Engineer: The target is an Xre-family antitoxin component from a Fusobacterium toxin-antitoxin system: MINTELLKQKIDSSGYRFSWIAKQLKLSSYGFRKKLNNDTEFKVSEVSKICKILTINDKERDTIFFCKD

The starting binder is a nanobody, numbered sequentially along its chain: DVQLVESGGGLVQPGGSLRLSCAASGRTVSSLHTGWFRQAPGKAREFVVAILRNGKILDAVSLEGRFTISRDNAKNTVYLQINSLRPEDTAVYYCASVEDDSDSFGPEPEEMSYWGQGTLVTVSS

Predicted structure:
Amino acid sequence: MINTELLKQKIDSSGYRFSWIAKQLKLSSYGFRKKLNNDTEFKVSEVSKICKILTINDKERDTIFFCKD
Amino acid sequence: DVQLVESGGGLVQPGGSLRLSCAASGRTVSSLHTGWFRQAPGKAREFVVAILRNGKILDAVSLEGRFTISRDNAKNTVYLQINSLRPEDTAVYYCASVEDDSDSFGPEPEEMSYWGQGTLVTVSS
Repeated sequence: MINTELLKQKIDSSGYRFSWIAKQLKLSSYGFRKKLNNDTEFKVSEVSKICKILTINDKERDTIFFCKD
Repeated sequence: DVQLVESGGGLVQPGGSLRLSCAASGRTVSSLHTGWFRQAPGKAREFVVAILRNGKILDAVSLEGRFTISRDNAKNTVYLQINSLRPEDTAVYYCASVEDDSDSFGPEPEEMSYWGQGTLVTVSS
């Protein structure tokens, strides 16, 4: 489970187009939306890439992607 | 229409610095998303850095912050400061802008509305 609201806030404030972010993760916009809604899980490589793109530091990454339960 | 003219390219030594200029006409730079792309021989044109019309700066992570964009609205010009130049930075550098209603930017070359002619930066070895 990821913190959907925090990740959506990072995406919205980034200035990058949603479809472009999805493309960088090698996902369709639909596939990316499913992961954002906790319908499917992010791969480790996708977490690494999206944190670099959105300038998410290690503390924020842990809060967003590595929440309890 | 919008015209973009790059200048400031040239031959530099490794470790040196260079400032490129992109003079715009037809529209104010504060009303455009403006970015820099580069194309090395035999490679695809790649995104370097952009400044959005609202002032937000987007940069390519792989360039390790060596590239700094700024905007001078009085001169209607966007600048690219390139520091710690390396031979792999050798490329033609292009200024590009987007005439788009959104406040988001997709740094794809095919999404750009206007392009400059490019300015060559060569870093000797």

Where do they meet?

Analyst: Around the target's G15, Y16 and R17 loop and the neighbouring helices. The binder's CDR3 surrounds target R17 and reaches W20 and K23, its CDR2 lies against S14 to Y16, and its framework V61 touches target K52. Every structure here is computed, as is every judgement of whether a change strengthens, weakens or preserves binding.

Engineer: With that as the reference, would you expect F105G+G106Q+P107L to loosen the binder's hold?

Analyst: Yes, the predicted hold loosens. In the reference CDR3, F105 hydrogen-bonds backbone to backbone with target G15 and R17, G106 grazes R17 and W20, and P107 rests on Y16 and W20. The mutant has no reliable pose. Losing proline and moving the glycine may reshape the loop, but the changes cannot be judged separately.

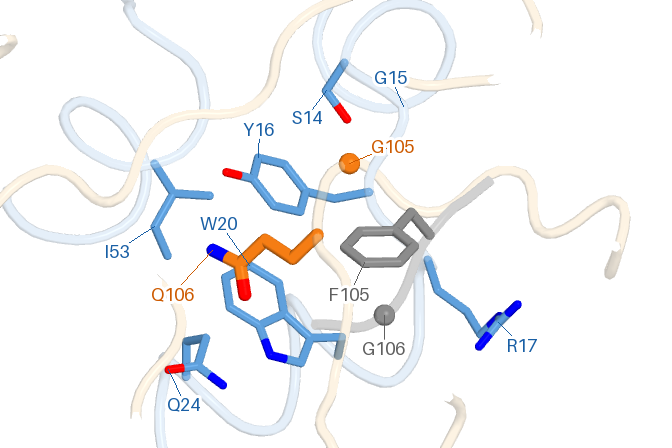
F105G and G106Q on the earlier pose near target G15, Y16, R17 and W20, with old side chains gray, new ones orange and target residues blue. Dashes in these pictures mark polar contacts in a single prediction; the text goes by what most predictions agree on, which may be fewer bonds.

Engineer: Classify I57T+L58V+S104D: affinity-enhancing, affinity-reducing or neutral?

Analyst: Affinity-enhancing, by prediction, so it becomes the reference. D104 keeps serine's backbone hydrogen bond and packing with target R17 and adds a salt bridge. In CDR2, V58 covers target G15 and Y16 as leucine does, and T57 newly brushes S14. Binder F47 also gains contact with target Y16, and binder K56 bonds to the target's D12 backbone. Charge pairing may help, though no change is isolated.

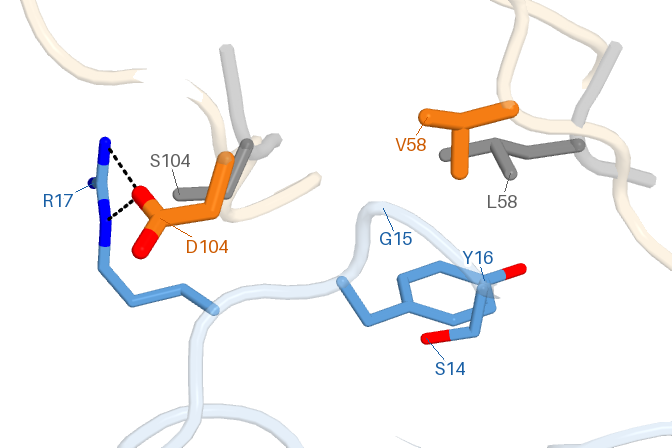
S104D and L58V beside target S14, G15, Y16 and R17.

Engineer: Is K56R+D59E+P107N a gain-of-affinity mutant?

Analyst: No, predicted affinity falls sharply, with no dependable pose. It disturbs both loops: K56's bond to target D12 and packing on S13 and G15, D59's backbone bond to target Y16, and P107's seat on Y16 and W20. The CDR2 changes preserve charge, so their length or the loss of proline may be responsible.

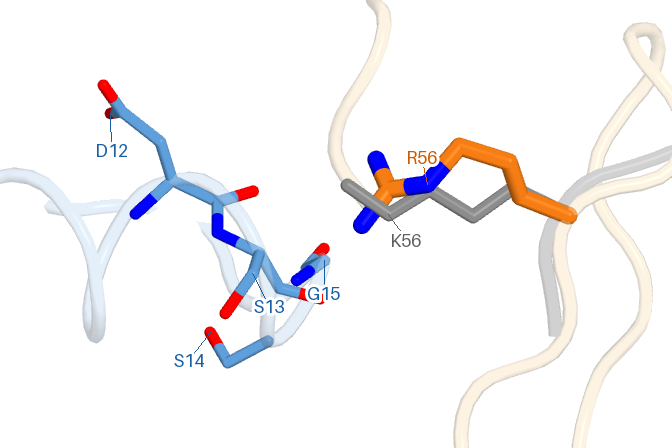
K56R on the earlier pose, near target D12, S13, S14 and G15.

Engineer: Is complex formation favoured or disfavoured by S102T+D104E+G106E?

Analyst: Strongly disfavoured in the model, which cannot place the binder convincingly. In the reference, S102 hydrogen-bonds to target R17, D104 forms a salt bridge with it, and G106 skims it and W20. Glutamates might seem suited to an arginine, but extra negative charge is apparently not enough.

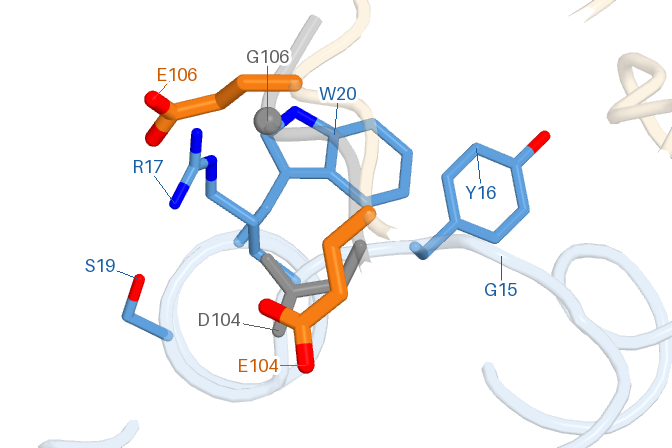
D104E and G106E near target Y16, R17, S19 and W20.

Engineer: Should E111Y loosen the hold?

Analyst: Yes, the computed hold is far looser, and the pose is uncertain. E111 in CDR3 forms a salt bridge with target R17. Tyrosine is neutral and bulkier, so the carboxylate probably matters in this reference.

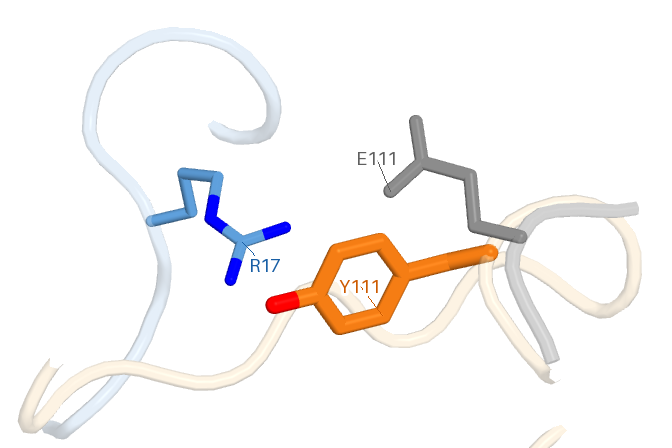
E111Y on the earlier pose, with target R17.

Engineer: How would you classify S102R+D104S?

Analyst: As predicted to enhance affinity, and it is the new reference. Position 104 returns to serine, giving up its salt bridge but keeping the backbone bond and packing with target R17. R102 replaces serine's hydrogen bond with packing against R17, bringing positive charges close together. Arginines can stack their flat guanidinium groups, and nearby binder acids could offset the repulsion, but that is inference.

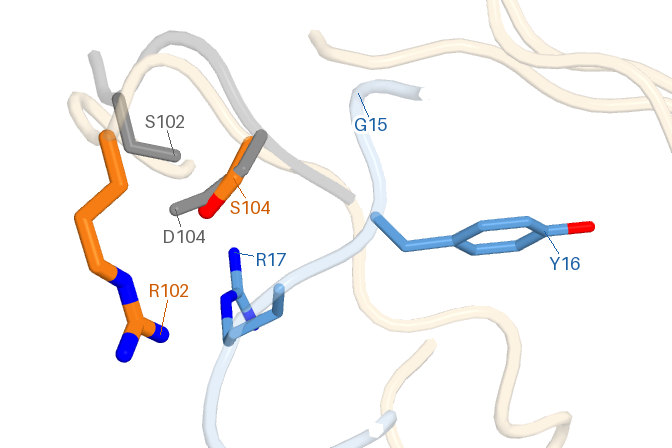
D104S and S102R near target G15, Y16 and R17.

Engineer: Does R102S alone bring a gain in affinity?

Analyst: No, modelled affinity drops steeply. Serine recovers its hydrogen bond to target R17, yet binder F47, K56 and V61 lose their packing on target Y16, G15 and T55, respectively. This isolates R102 as valuable despite its charge, perhaps because it steadies the wider interface.

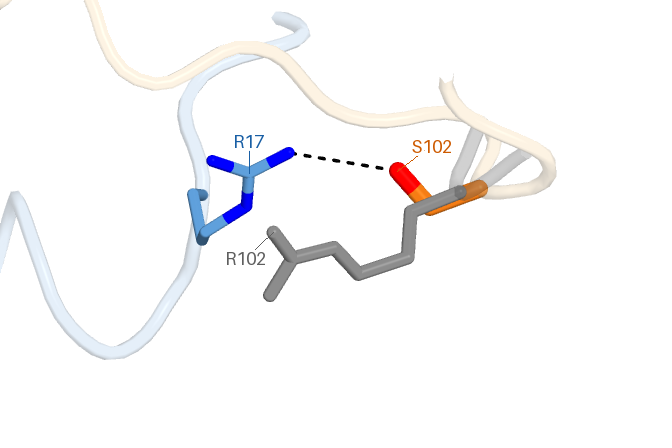
R102S beside target R17.

Engineer: Does R102Y favour or disfavour the complex?

Analyst: It is predicted to disfavour it heavily, leaving no trustworthy pose. Tyrosine could in principle stack on target R17 without the repulsion, but a large, flat side chain evidently does not suffice. The contacts do not explain why arginine is preferred.

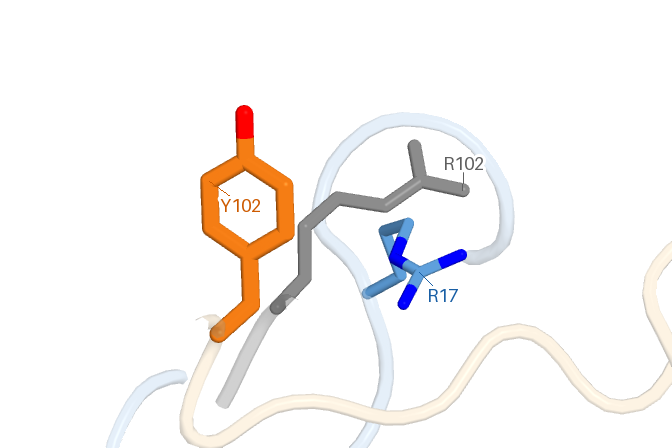
R102Y beside target R17.

Engineer: Would you expect S104W+G106E to weaken the grip?

Analyst: Yes, the predicted grip is much weaker, with no settled pose. S104 lies against target R17 and bonds to it through its backbone, while G106 only grazes it. Tryptophan may crowd that approach, or glutamate may be unwelcome beside the acidic residues of CDR3.

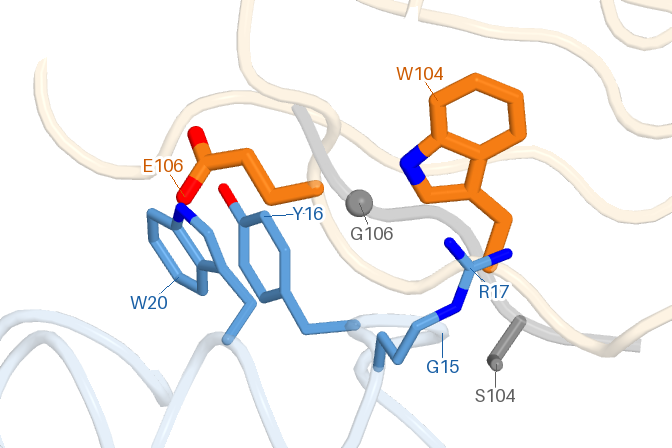
G106E and S104W on the earlier pose, near target G15, Y16, R17 and W20.

Engineer: Is P107V enhancing, reducing or neutral?

Analyst: Strongly affinity-reducing in the prediction, and the binder has no clear placement. P107 nestles against the rings of target Y16 and W20. Valine is similarly sized and hydrophobic, so proline's ring shape or backbone restraint probably matters. That fits the earlier mutants carrying leucine or asparagine here.

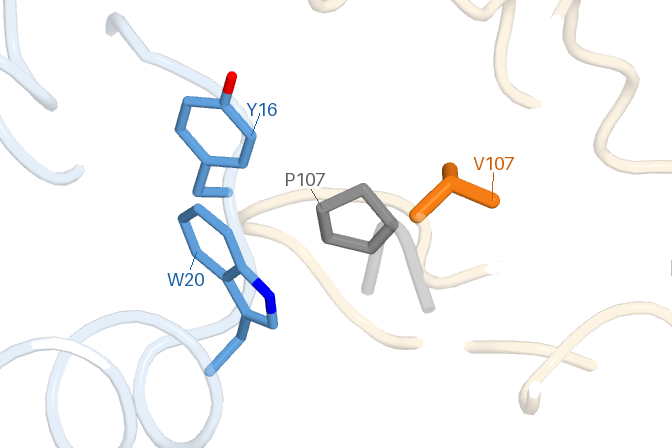
P107V on the earlier pose, against target Y16 and W20.

Engineer: Is D100N a gain-of-affinity change?

Analyst: No, computed affinity is far lower, and the pose becomes unreliable. D100 in CDR3 forms a salt bridge with target R17. Asparagine keeps nearly the same shape without the charge, which points to the charge itself as important.

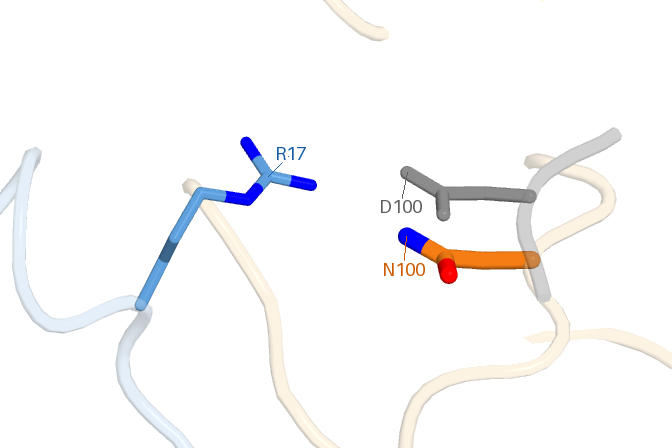
D100N beside target R17.

Engineer: Is complex formation favoured or disfavoured by G106Y?

Analyst: Strongly favoured, according to the prediction, so this mutant becomes the reference. Glycine hardly reaches target R17, whereas tyrosine packs against R17, S19 and W20. Binder S104 gains a further hydrogen bond to R17, while binder E108 loses its salt bridge with target K23. The ring probably fills unused space between the arginine and tryptophan, both good partners for an aromatic group, outweighing that loss.

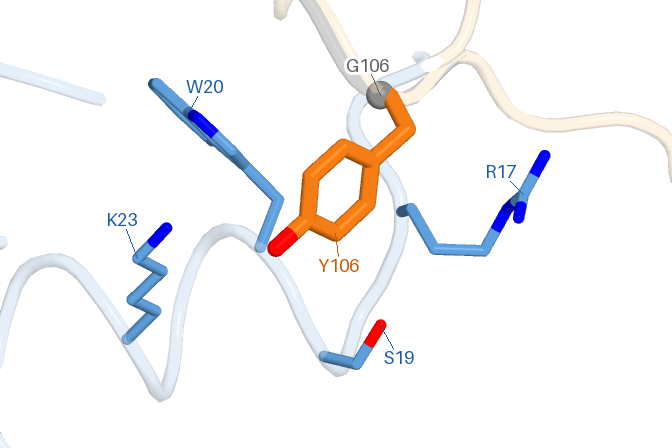
G106Y among target R17, S19, W20 and K23.

Engineer: Would T57D+Y106T loosen the hold?

Analyst: Yes, considerably, in the model. T106 retains contact with target W20 but not R17 or S19, and binder K56 comes away from target G15. D57 only brushes target S14, as threonine does. The lost ring is the likelier cause, though the added charge could contribute.

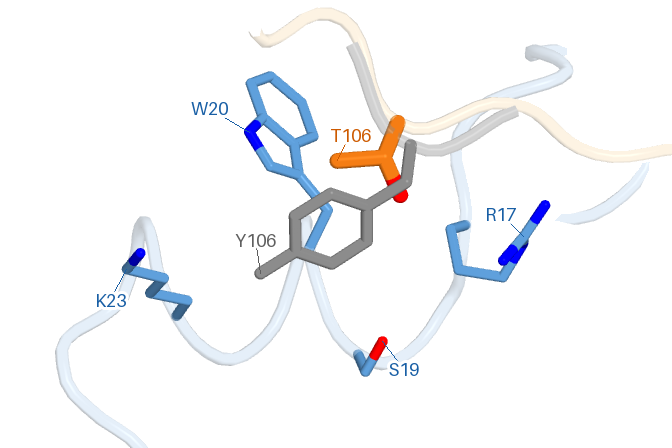
Y106T near target R17, S19, W20 and K23.

Engineer: Which class does T28S+V58I+R102S fall into?

Analyst: Affinity-reducing, by a wide predicted margin and without a credible pose. T28 in CDR1 has no steady target contact, V58 sits on target G15 and Y16, and R102 lies along target R17. R102S is already costly alone in an earlier reference, so it is the main suspect, and the other changes remain unresolved.

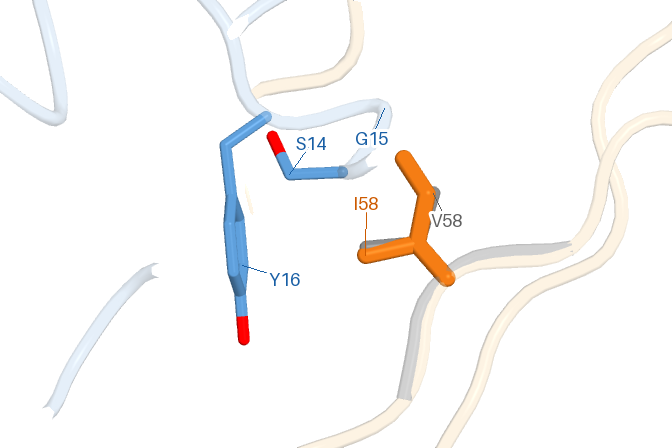
V58I on the earlier pose, near target S14, G15 and Y16.

Engineer: Does D59V+F105D+Y106T improve affinity?

Analyst: No, expected affinity falls a long way, and no firm pose emerges. D59 and F105 make backbone bonds to the target's G15 to R17 loop, and Y106 covers R17, S19 and W20. Backbone bonds can survive a side-chain change, but these replacements may alter the loop shapes that support them, besides removing aromatic surface.

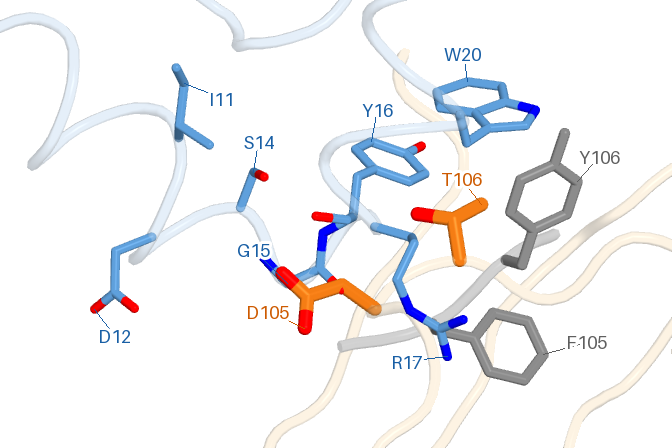
Y106T and F105D on the earlier pose, near target G15, Y16, R17 and W20.

Engineer: Is the complex favoured or disfavoured by V58L+Y106D+E108I?

Analyst: Markedly disfavoured, by prediction. L58 keeps valine's contacts with target G15 and Y16. D106 still touches target R17 and W20, but loses S19 and forms no salt bridge. I108 packs on target W20 without glutamate's hydrogen bond to it. Either the missing ring or the missing bond could account for the drop.

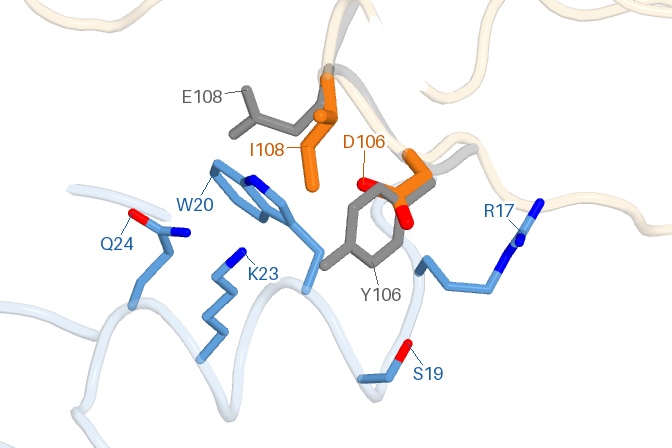
Y106D and E108I near target R17, S19, W20 and K23.

Engineer: Would you expect F105I to loosen the hold?

Analyst: Yes, the modelled hold is much looser. The pose shifts, I105 has no steady target contact, and binder K56 loses its packing on target G15. F105 bonds to target G15 and R17 through its backbone, so its side chain may serve to position the loop. Isoleucine, branched close to the backbone, may not hold that shape.

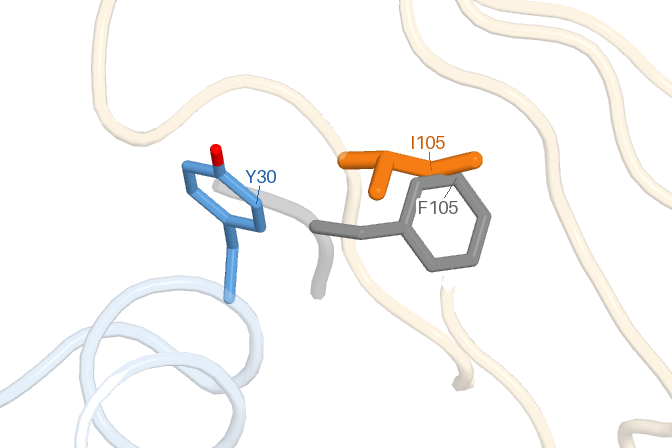
F105I with the old binder laid onto the new pose, showing target Y30.

Engineer: Which design comes out best overall?

Analyst: The one carrying I57T+L58V+S102R+G106Y, predicted to bind far better than the start, with a confidently modelled interface: DVQLVESGGGLVQPGGSLRLSCAASGRTVSSLHTGWFRQAPGKAREFVVAILRNGKTVDAVSLEGRFTISRDNAKNTVYLQINSLRPEDTAVYYCASVEDDRDSFYPEPEEMSYWGQGTLVTVSS

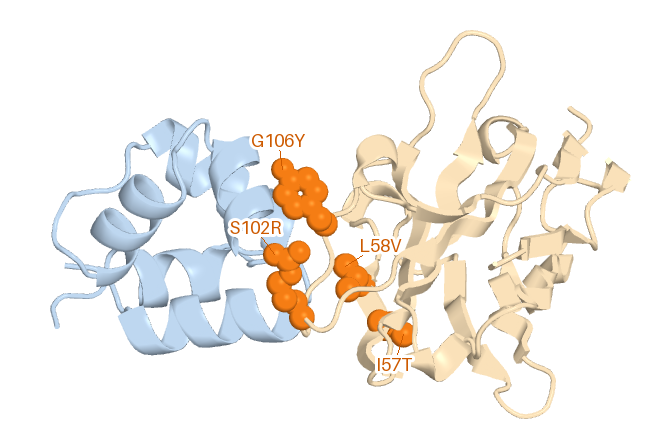
The whole final complex, with the target pale blue, the binder pale orange and side chains that differ from the start as orange spheres.

Engineer: So what does this target want from a binder?

Analyst: The predictions favour a CDR3 fitted closely around target R17, with an acid at binder position 100, arginine at 102 and a small residue such as serine at 104. Glutamate at 111 also looks worth keeping, although its salt bridge is not a steady contact in the final design. They favour phenylalanine at 105 to support backbone pairing with the target loop, tyrosine at 106 across target R17, S19 and W20, and proline at 107 against Y16 and W20.

Binder E108 bonds to target W20, while K56, V58, D59 and V61 cover the target's D12 to Y16 stretch and T55, though their individual worth is less certain. The predictions argue against neutralising D100 or E111, replacing R102 because its charge looks mismatched, adding acids simply because R17 is near, or trading the rings at 105 to 107 for smaller or branched side chains.